Side-chain swaps in a nanobody against a NIPSNAP family protein

The surface this nanobody covers is a strand near the start of its target, together with neighbouring helices and loops, where charged side chains lie beside aromatic ones. The target is a NIPSNAP family protein from a Planococcus species, possibly one domain of it. All structures and gains or losses in binding here come from computation, with no measurement to confirm them.

Target sequence: MIYRRKTYRLNPVYLILFNKHFNRSLLPAQQKYGAHLIGSWMAAEAKDSVEVFAIWQYASMEEYQQIEQQVRNDREHMERVETGINLSAQERKLTTSF

Starting nanobody: QVQLQESGGGLVQAGGSLRLSCAASGGTFSRYTFGWFRQAPGKEREFVAASPGPDGLTYYADSVRGRFTISRDNAKNTVYLEMNSLKPEDTAVYYCAALRFGIVISEDEDDYDFWGQGTQVTVSS

In silico complex, binder last:
Amino acid sequence: MIYRRKTYRLNPVYLILFNKHFNRSLLPAQQKYGAHLIGSWMAAEAKDSVEVFAIWQYASMEEYQQIEQQVRNDREHMERVETGINLSAQERKLTTSF
Amino acid sequence: QVQLQESGGGLVQAGGSLRLSCAASGGTFSRYTFGWFRQAPGKEREFVAASPGPDGLTYYADSVRGRFTISRDNAKNTVYLEMNSLKPEDTAVYYCAALRFGIVISEDEDDYDFWGQGTQVTVSS
């Protein structure tokens, strides 16, 4: 049993977009190939920066490397599926309007 | 698929400056996070700097903060690493890398999907 911490840094204005991508793309792709999510957390790091991290469980280093390769290949497919989403426009329009 | 090609490496004296370039082709340049990594002989590859796609925020390893500057030219699909106050310990092969989800920065090389071939930087005392 090994555990890996995946750490990301981003501007907080993108947290909603990040969570959408994580839940709809990253997490399902990882689980599809056998990765087990222990949990995910967020920490404020600086004024315009947050740290988001997830802890994943794997049976071995070899299993980790195999799963990462499979997910990386599947990321190319998911990127194609998301080509209709204008990420730049979404990033510029990350506003909460009431 | 994006393809990456580094250039601008070479021999420089300590205290000198050098600018590396990374030309990106075959993808949507503005959607990627670009990072620089380096590998000294006999060491593991380490993170140097990254610039996410949308807003020009940057992040640097502590060992280069204040000396190195990452930048992007979206019109030329090119990423730069401007290196100042170079030290012998900066001697390494420098790699450009791209991460598909361009709103995040990661220091983990395993998160980067595309890699250049590397360019040698040698800093002499």

Numbering is sequential along each chain, with no antibody scheme. Every swap is in the nanobody, and each variant is built on and compared with the baseline, the best design so far.

What follows from F to P at position 114, a CDR3 residue with no steady hold on the target?

Prediction: The variant ranks far worse and has no reliable pose. Contacts do not explain this; proline may distort the loop's backbone.

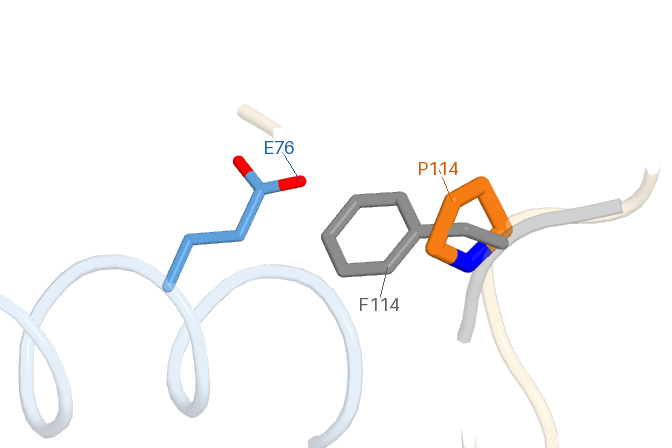
F to P at position 114, overlaid on the baseline pose near target E76, with the old side chain gray, the new one orange and target residues blue. Here and below, any dashes link polar atoms that lie close in one sampled model; the discussion ignores those that don't recur across predictions.

S106 in CDR3 only grazes target T7 and Y8. How does S to Y at position 106 fare?

Prediction: Binding is predicted to weaken sharply, and the placement becomes uncertain. There may be too little room for a ring beside the target strand.

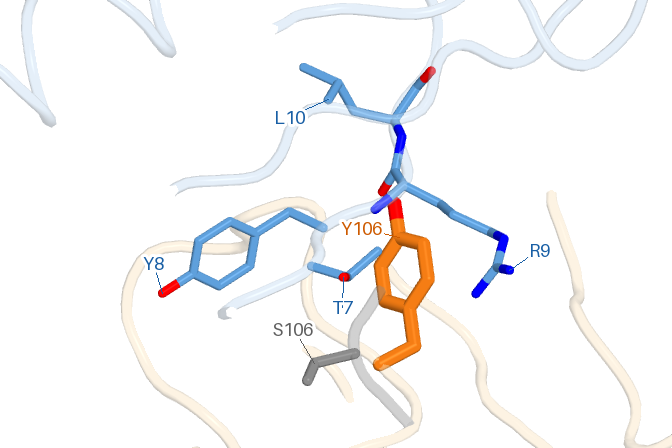
S to Y at position 106, overlaid on the baseline pose with target T7, Y8, R9 and L10.

In CDR3, I103 rests on target Y14, L17 and F18, I105 pairs backbones with target R9, and E107 forms a salt bridge with that arginine. What about I to F at position 103, I to V at 105 and E to D at 107?

Prediction: The combination ranks much worse, without a dependable pose. No single swap can be blamed.

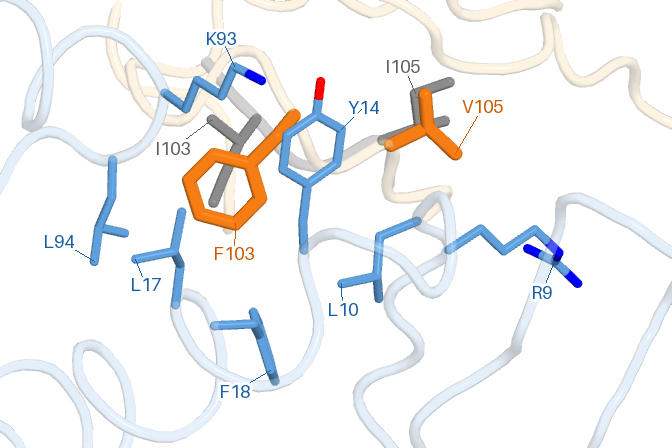
I to F at position 103 and I to V at 105, with target R9, L10, Y14, L17 and F18.

Y32 in CDR1 brushes target E79, while Y59 in CDR2 lies against target R9 and hydrogen bonds to it. What comes of Y to Q at position 32 with Y to R at 59?

Prediction: The pair is predicted to diminish binding greatly, leaving the pose unresolved. Repulsion between arginines is plausible, though the CDR1 swap could also matter.

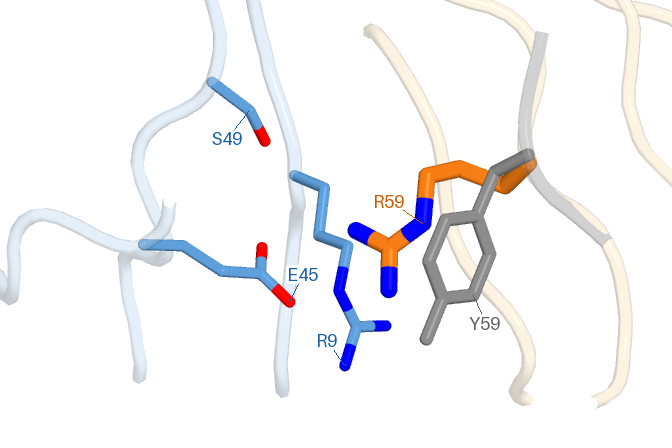
Y to R at position 59, overlaid on the baseline pose with target R9, E45 and S49.

D55 in CDR2 skims target N11 and Y14, and F101 in CDR3 leans on target F18 and H21. How do D to N at position 55 and F to T at 101 compare?

Prediction: They rank far worse, with no trustworthy pose. Small, polar threonine may cover the target's rings poorly, but its effect is not isolated.

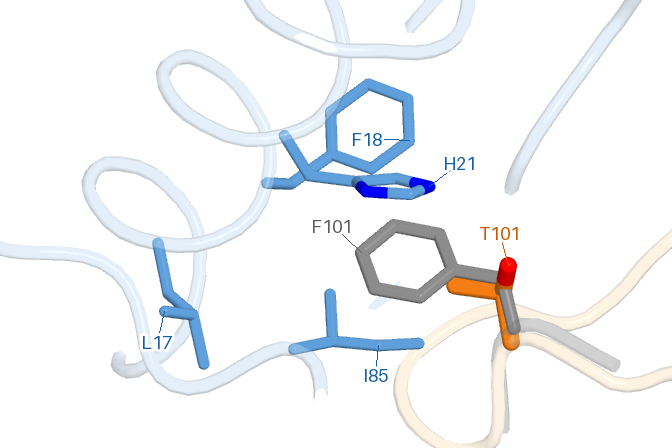
F to T at position 101, with target L17, F18, H21 and I85.

Besides F101 on those rings, CDR3 has D108 in salt bridges with target R4 and K6, and D110 bonded to target R4, Y64 and R72. What happens with F to Y at position 101 and D to E at both 108 and 110?

Prediction: Modelled binding weakens greatly, and no clear pose emerges. The charges are unchanged, so the longer acids or the added hydroxyl may fit badly.

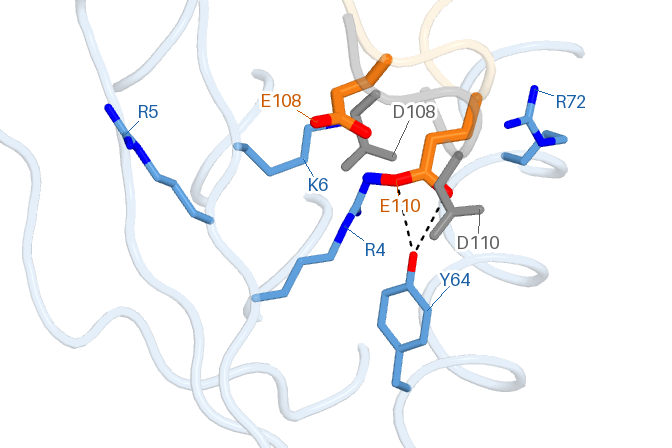
D to E at positions 108 and 110, with target R4, K6, Y64 and R72.

L57 in CDR2 lightly meets target N11 and D48, and I103 sits on the Y14, L17 and F18 patch. What is the effect of L to H at position 57 with I to H at 103?

Prediction: The variant ranks about level, and the baseline stays. In a shifted pose, H57 meets target D48, while H103 keeps only Y14 of its patch. Nanobody D55 replaces P54 against Y14, and V104 reaches target L10, so gains may offset losses.

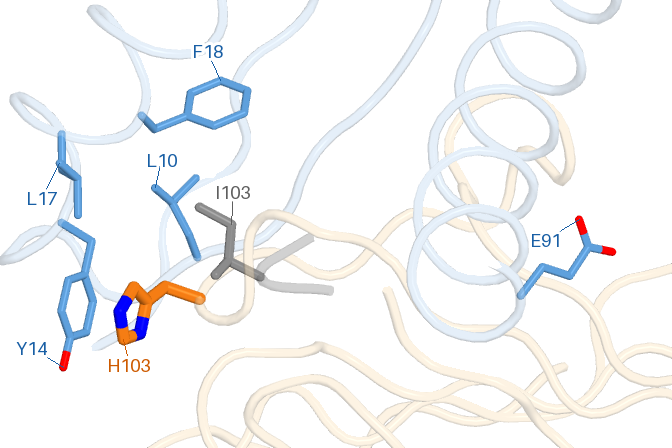
I to H at position 103, with target L10, Y14, L17 and F18.

D113 in CDR3 forms a salt bridge with target R75. What if D to S at position 113 accompanies L to F at 57, the lightly engaged CDR2 site?

Prediction: Computed binding is essentially unchanged, and neither swap is kept. F57 lies against target L10, N11 and S49, and S113 hydrogen bonds to target R75 and E79. The pose moves and nanobody R100 loses its salt bridge to E79, suggesting another even trade.

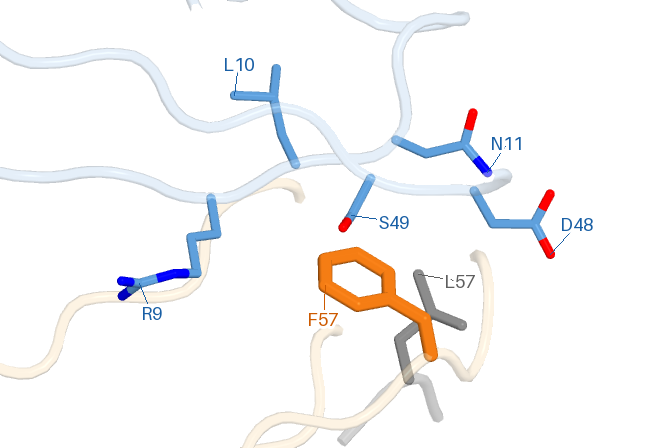
L to F at position 57, with target L10, N11, D48 and S49.

How does I to K at position 103 do alone, where isoleucine covers target Y14, L17 and F18?

Prediction: It ranks worse, and its pose is uncertain. A charge is probably costly on this oily patch.

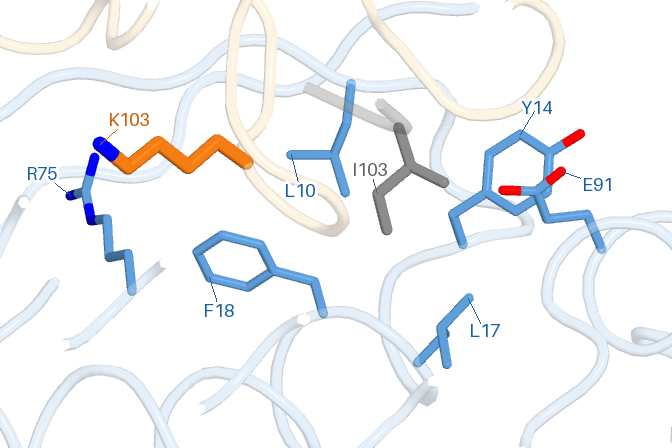
I to K at position 103, overlaid on the baseline pose with target L10, Y14, L17 and F18.

D110 has a salt bridge to target R4, packing and a hydrogen bond with Y64, and a backbone bond to R72. What does D to N at position 110 do?

Prediction: It is predicted to strengthen binding and becomes the baseline. N110 hydrogen bonds to target Y64 and R72, rests against E68 and makes a backbone bond to R75. Both it and nanobody D108 give up salt bridges to R4. A neutral amide probably suits the neighbourhood of acidic E68 better.

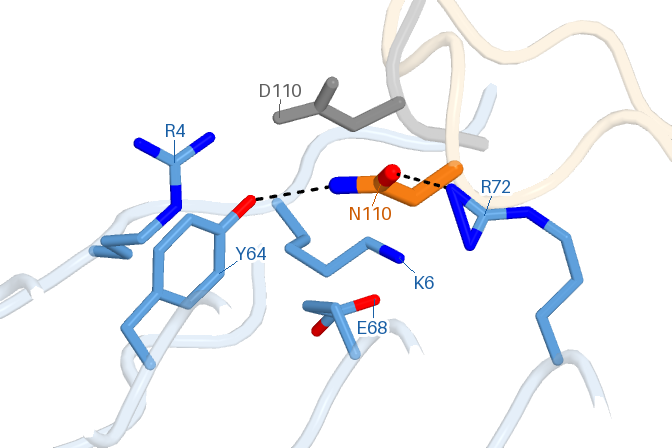
D to N at position 110, with target R4, Y64, E68 and R72.

P52 in CDR2 has no steady contact, Y59 engages target R9, and I103 covers the oily patch. How do P to T at position 52, Y to W at 59 and I to F at 103 fare together?

Prediction: They rank better, and all are carried forward. T52 stays clear of the target, W59 lies on R9 without the hydrogen bond, and F103 covers the same patch. Nanobody E107 gains backbone pairing with target T7, S106 settles on Y8, and P54 loosens from Y14. Larger rings may help, but the credit cannot be divided.

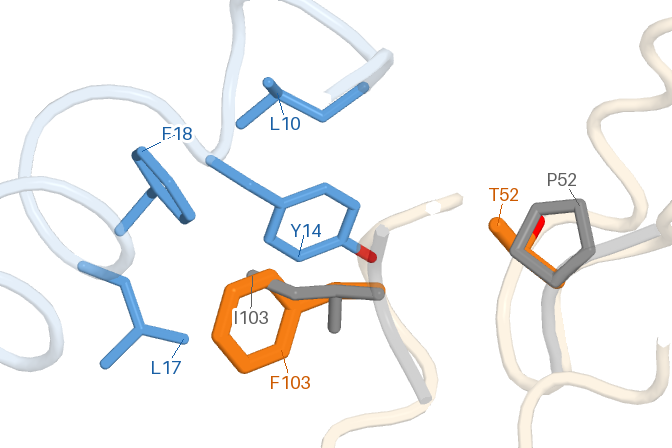
I to F at position 103 and P to T at 52, with target L10, Y14, L17 and F18.

S106 now rests on target Y8, while D108 and D113 form salt bridges with target K6 and R75. What results from S to R at position 106, D to L at 108 and D to G at 113?

Prediction: A large drop in binding is expected, with no credible pose. Lost charge pairs or crowding at 106 could be responsible.

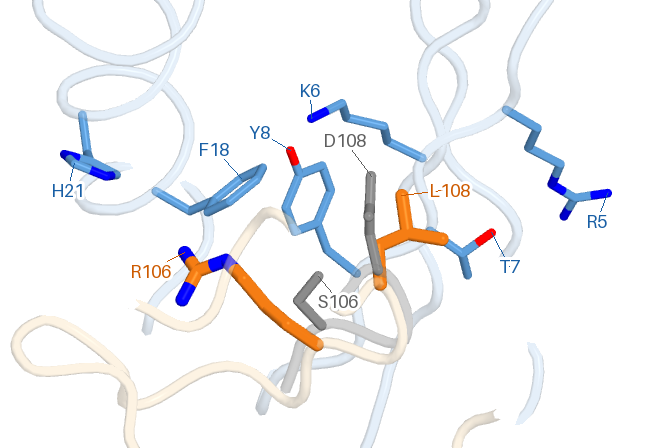
S to R at position 106 and D to L at 108, overlaid on the baseline pose with target K6, T7 and Y8.

P54 in CDR2 grazes target Y14, R100 in CDR3 has a salt bridge to target E79, and F103 covers the patch. What about P to V at position 54, R to Y at 100 and F to L at 103?

Prediction: This variant ranks worse. The pose shifts, V54 meets Y14, Y100 lies on target R75, and L103 keeps only Y14. Losing the salt bridge, patch coverage and backbone pairing with target T7 may outweigh the gains.

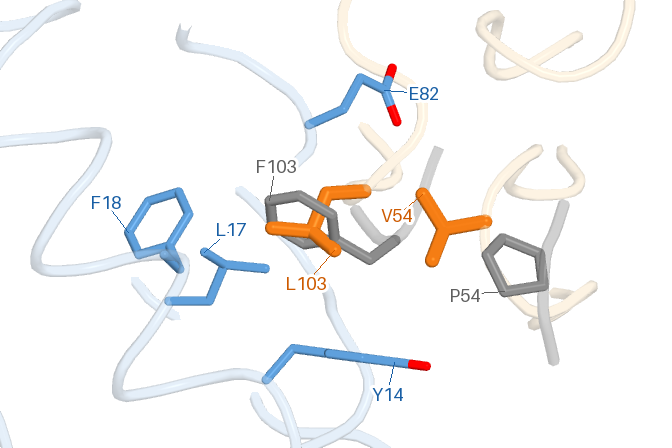
F to L at position 103 and P to V at 54, with target Y14, L17 and F18.

And P to V at position 54 alone, where proline scarcely reaches target Y14?

Prediction: The swap is predicted to boost binding and joins the baseline. V54 packs against Y14, probably giving the ring a closer nonpolar partner. The previous loss therefore likely came from the swaps at 100 or 103.

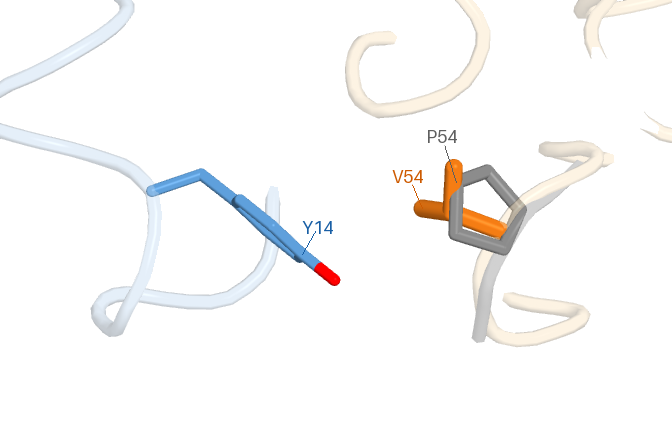
P to V at position 54, with target Y14.

F101 now leans on target H21, and E107 touches and pairs backbones with target T7. What follows from F to L at position 101 with E to D at 107?

Prediction: The pair ranks better and is kept. L101 retains H21, D107 adds hydrogen bonds to T7, and F103 reaches target L10, though R100 loses a salt bridge to target E82. The shorter acid may fit the strand better, but neither swap is tested alone. F103 and D107 also appeared in an earlier poor variant, so its valine at 105 or its different background may explain that result.

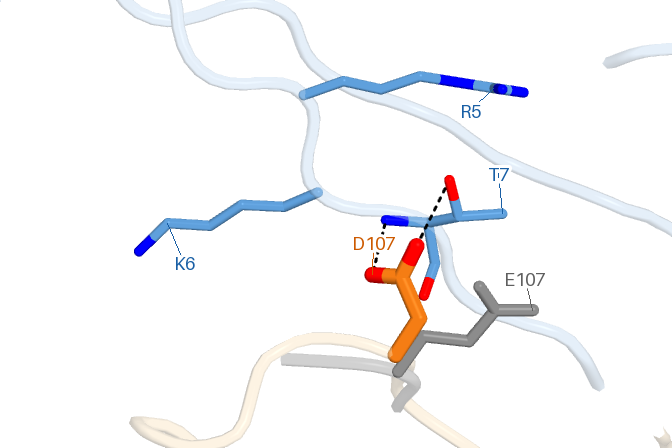
E to D at position 107, with target R5, K6 and T7.

D111 in CDR3 initially formed a salt bridge with target K6 but now just brushes Y8. How does D to H at position 111 fare?

Prediction: It ranks far worse. H111 finds no steady contact, the pose moves, and N110 loses its hydrogen bond to target Y64. The aspartate may support the loop's shape or complement nearby positive charge.

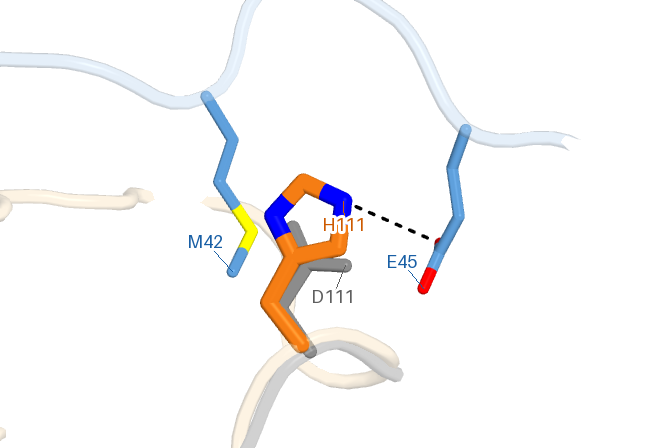
D to H at position 111, with the baseline overlaid on the new pose near target M42 and E45.

The best design carries T52, V54, W59, L101, F103, D107 and N110. It ranks far better than the start, and its interface is predicted with confidence.

Final nanobody: QVQLQESGGGLVQAGGSLRLSCAASGGTFSRYTFGWFRQAPGKEREFVAASTGVDGLTWYADSVRGRFTISRDNAKNTVYLEMNSLKPEDTAVYYCAALRLGFVISDDENDYDFWGQGTQVTVSS

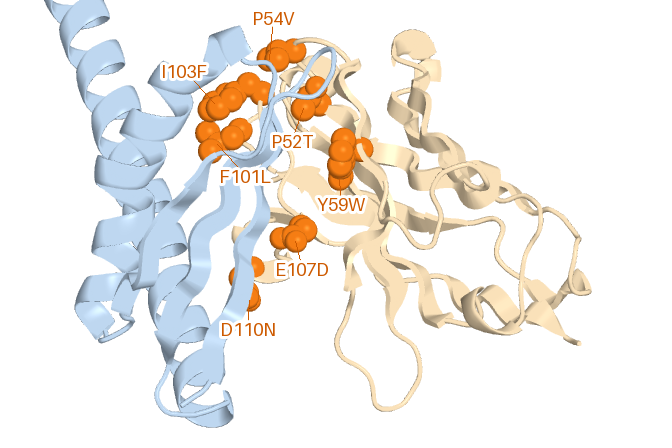
The final complex, with the target pale blue, the nanobody pale orange and side chains that differ from the start as orange spheres.

The predictions favor a CDR3 that runs along the target strand, with I105 and D107 pairing backbones with target R9 and T7 and a small serine between them. They favor nonpolar cover for the exposed rings: F103 and V104 over the patch around target F18, L101 on H21 and V54 on Y14, with an aromatic at 59 against R9. Around this core, the preferred design places a neutral amide at 110 by target Y64 and E68, and pairs nanobody D108, D113, R100 and framework E44 with target K6, R75, E79 and R4, respectively.

The predictions argue against lysine at 103, tyrosine at 106, proline at 114 and histidine at 111. The poor results at 106, 111 and 114 suggest that even a residue with little target contact may need to stay as it is.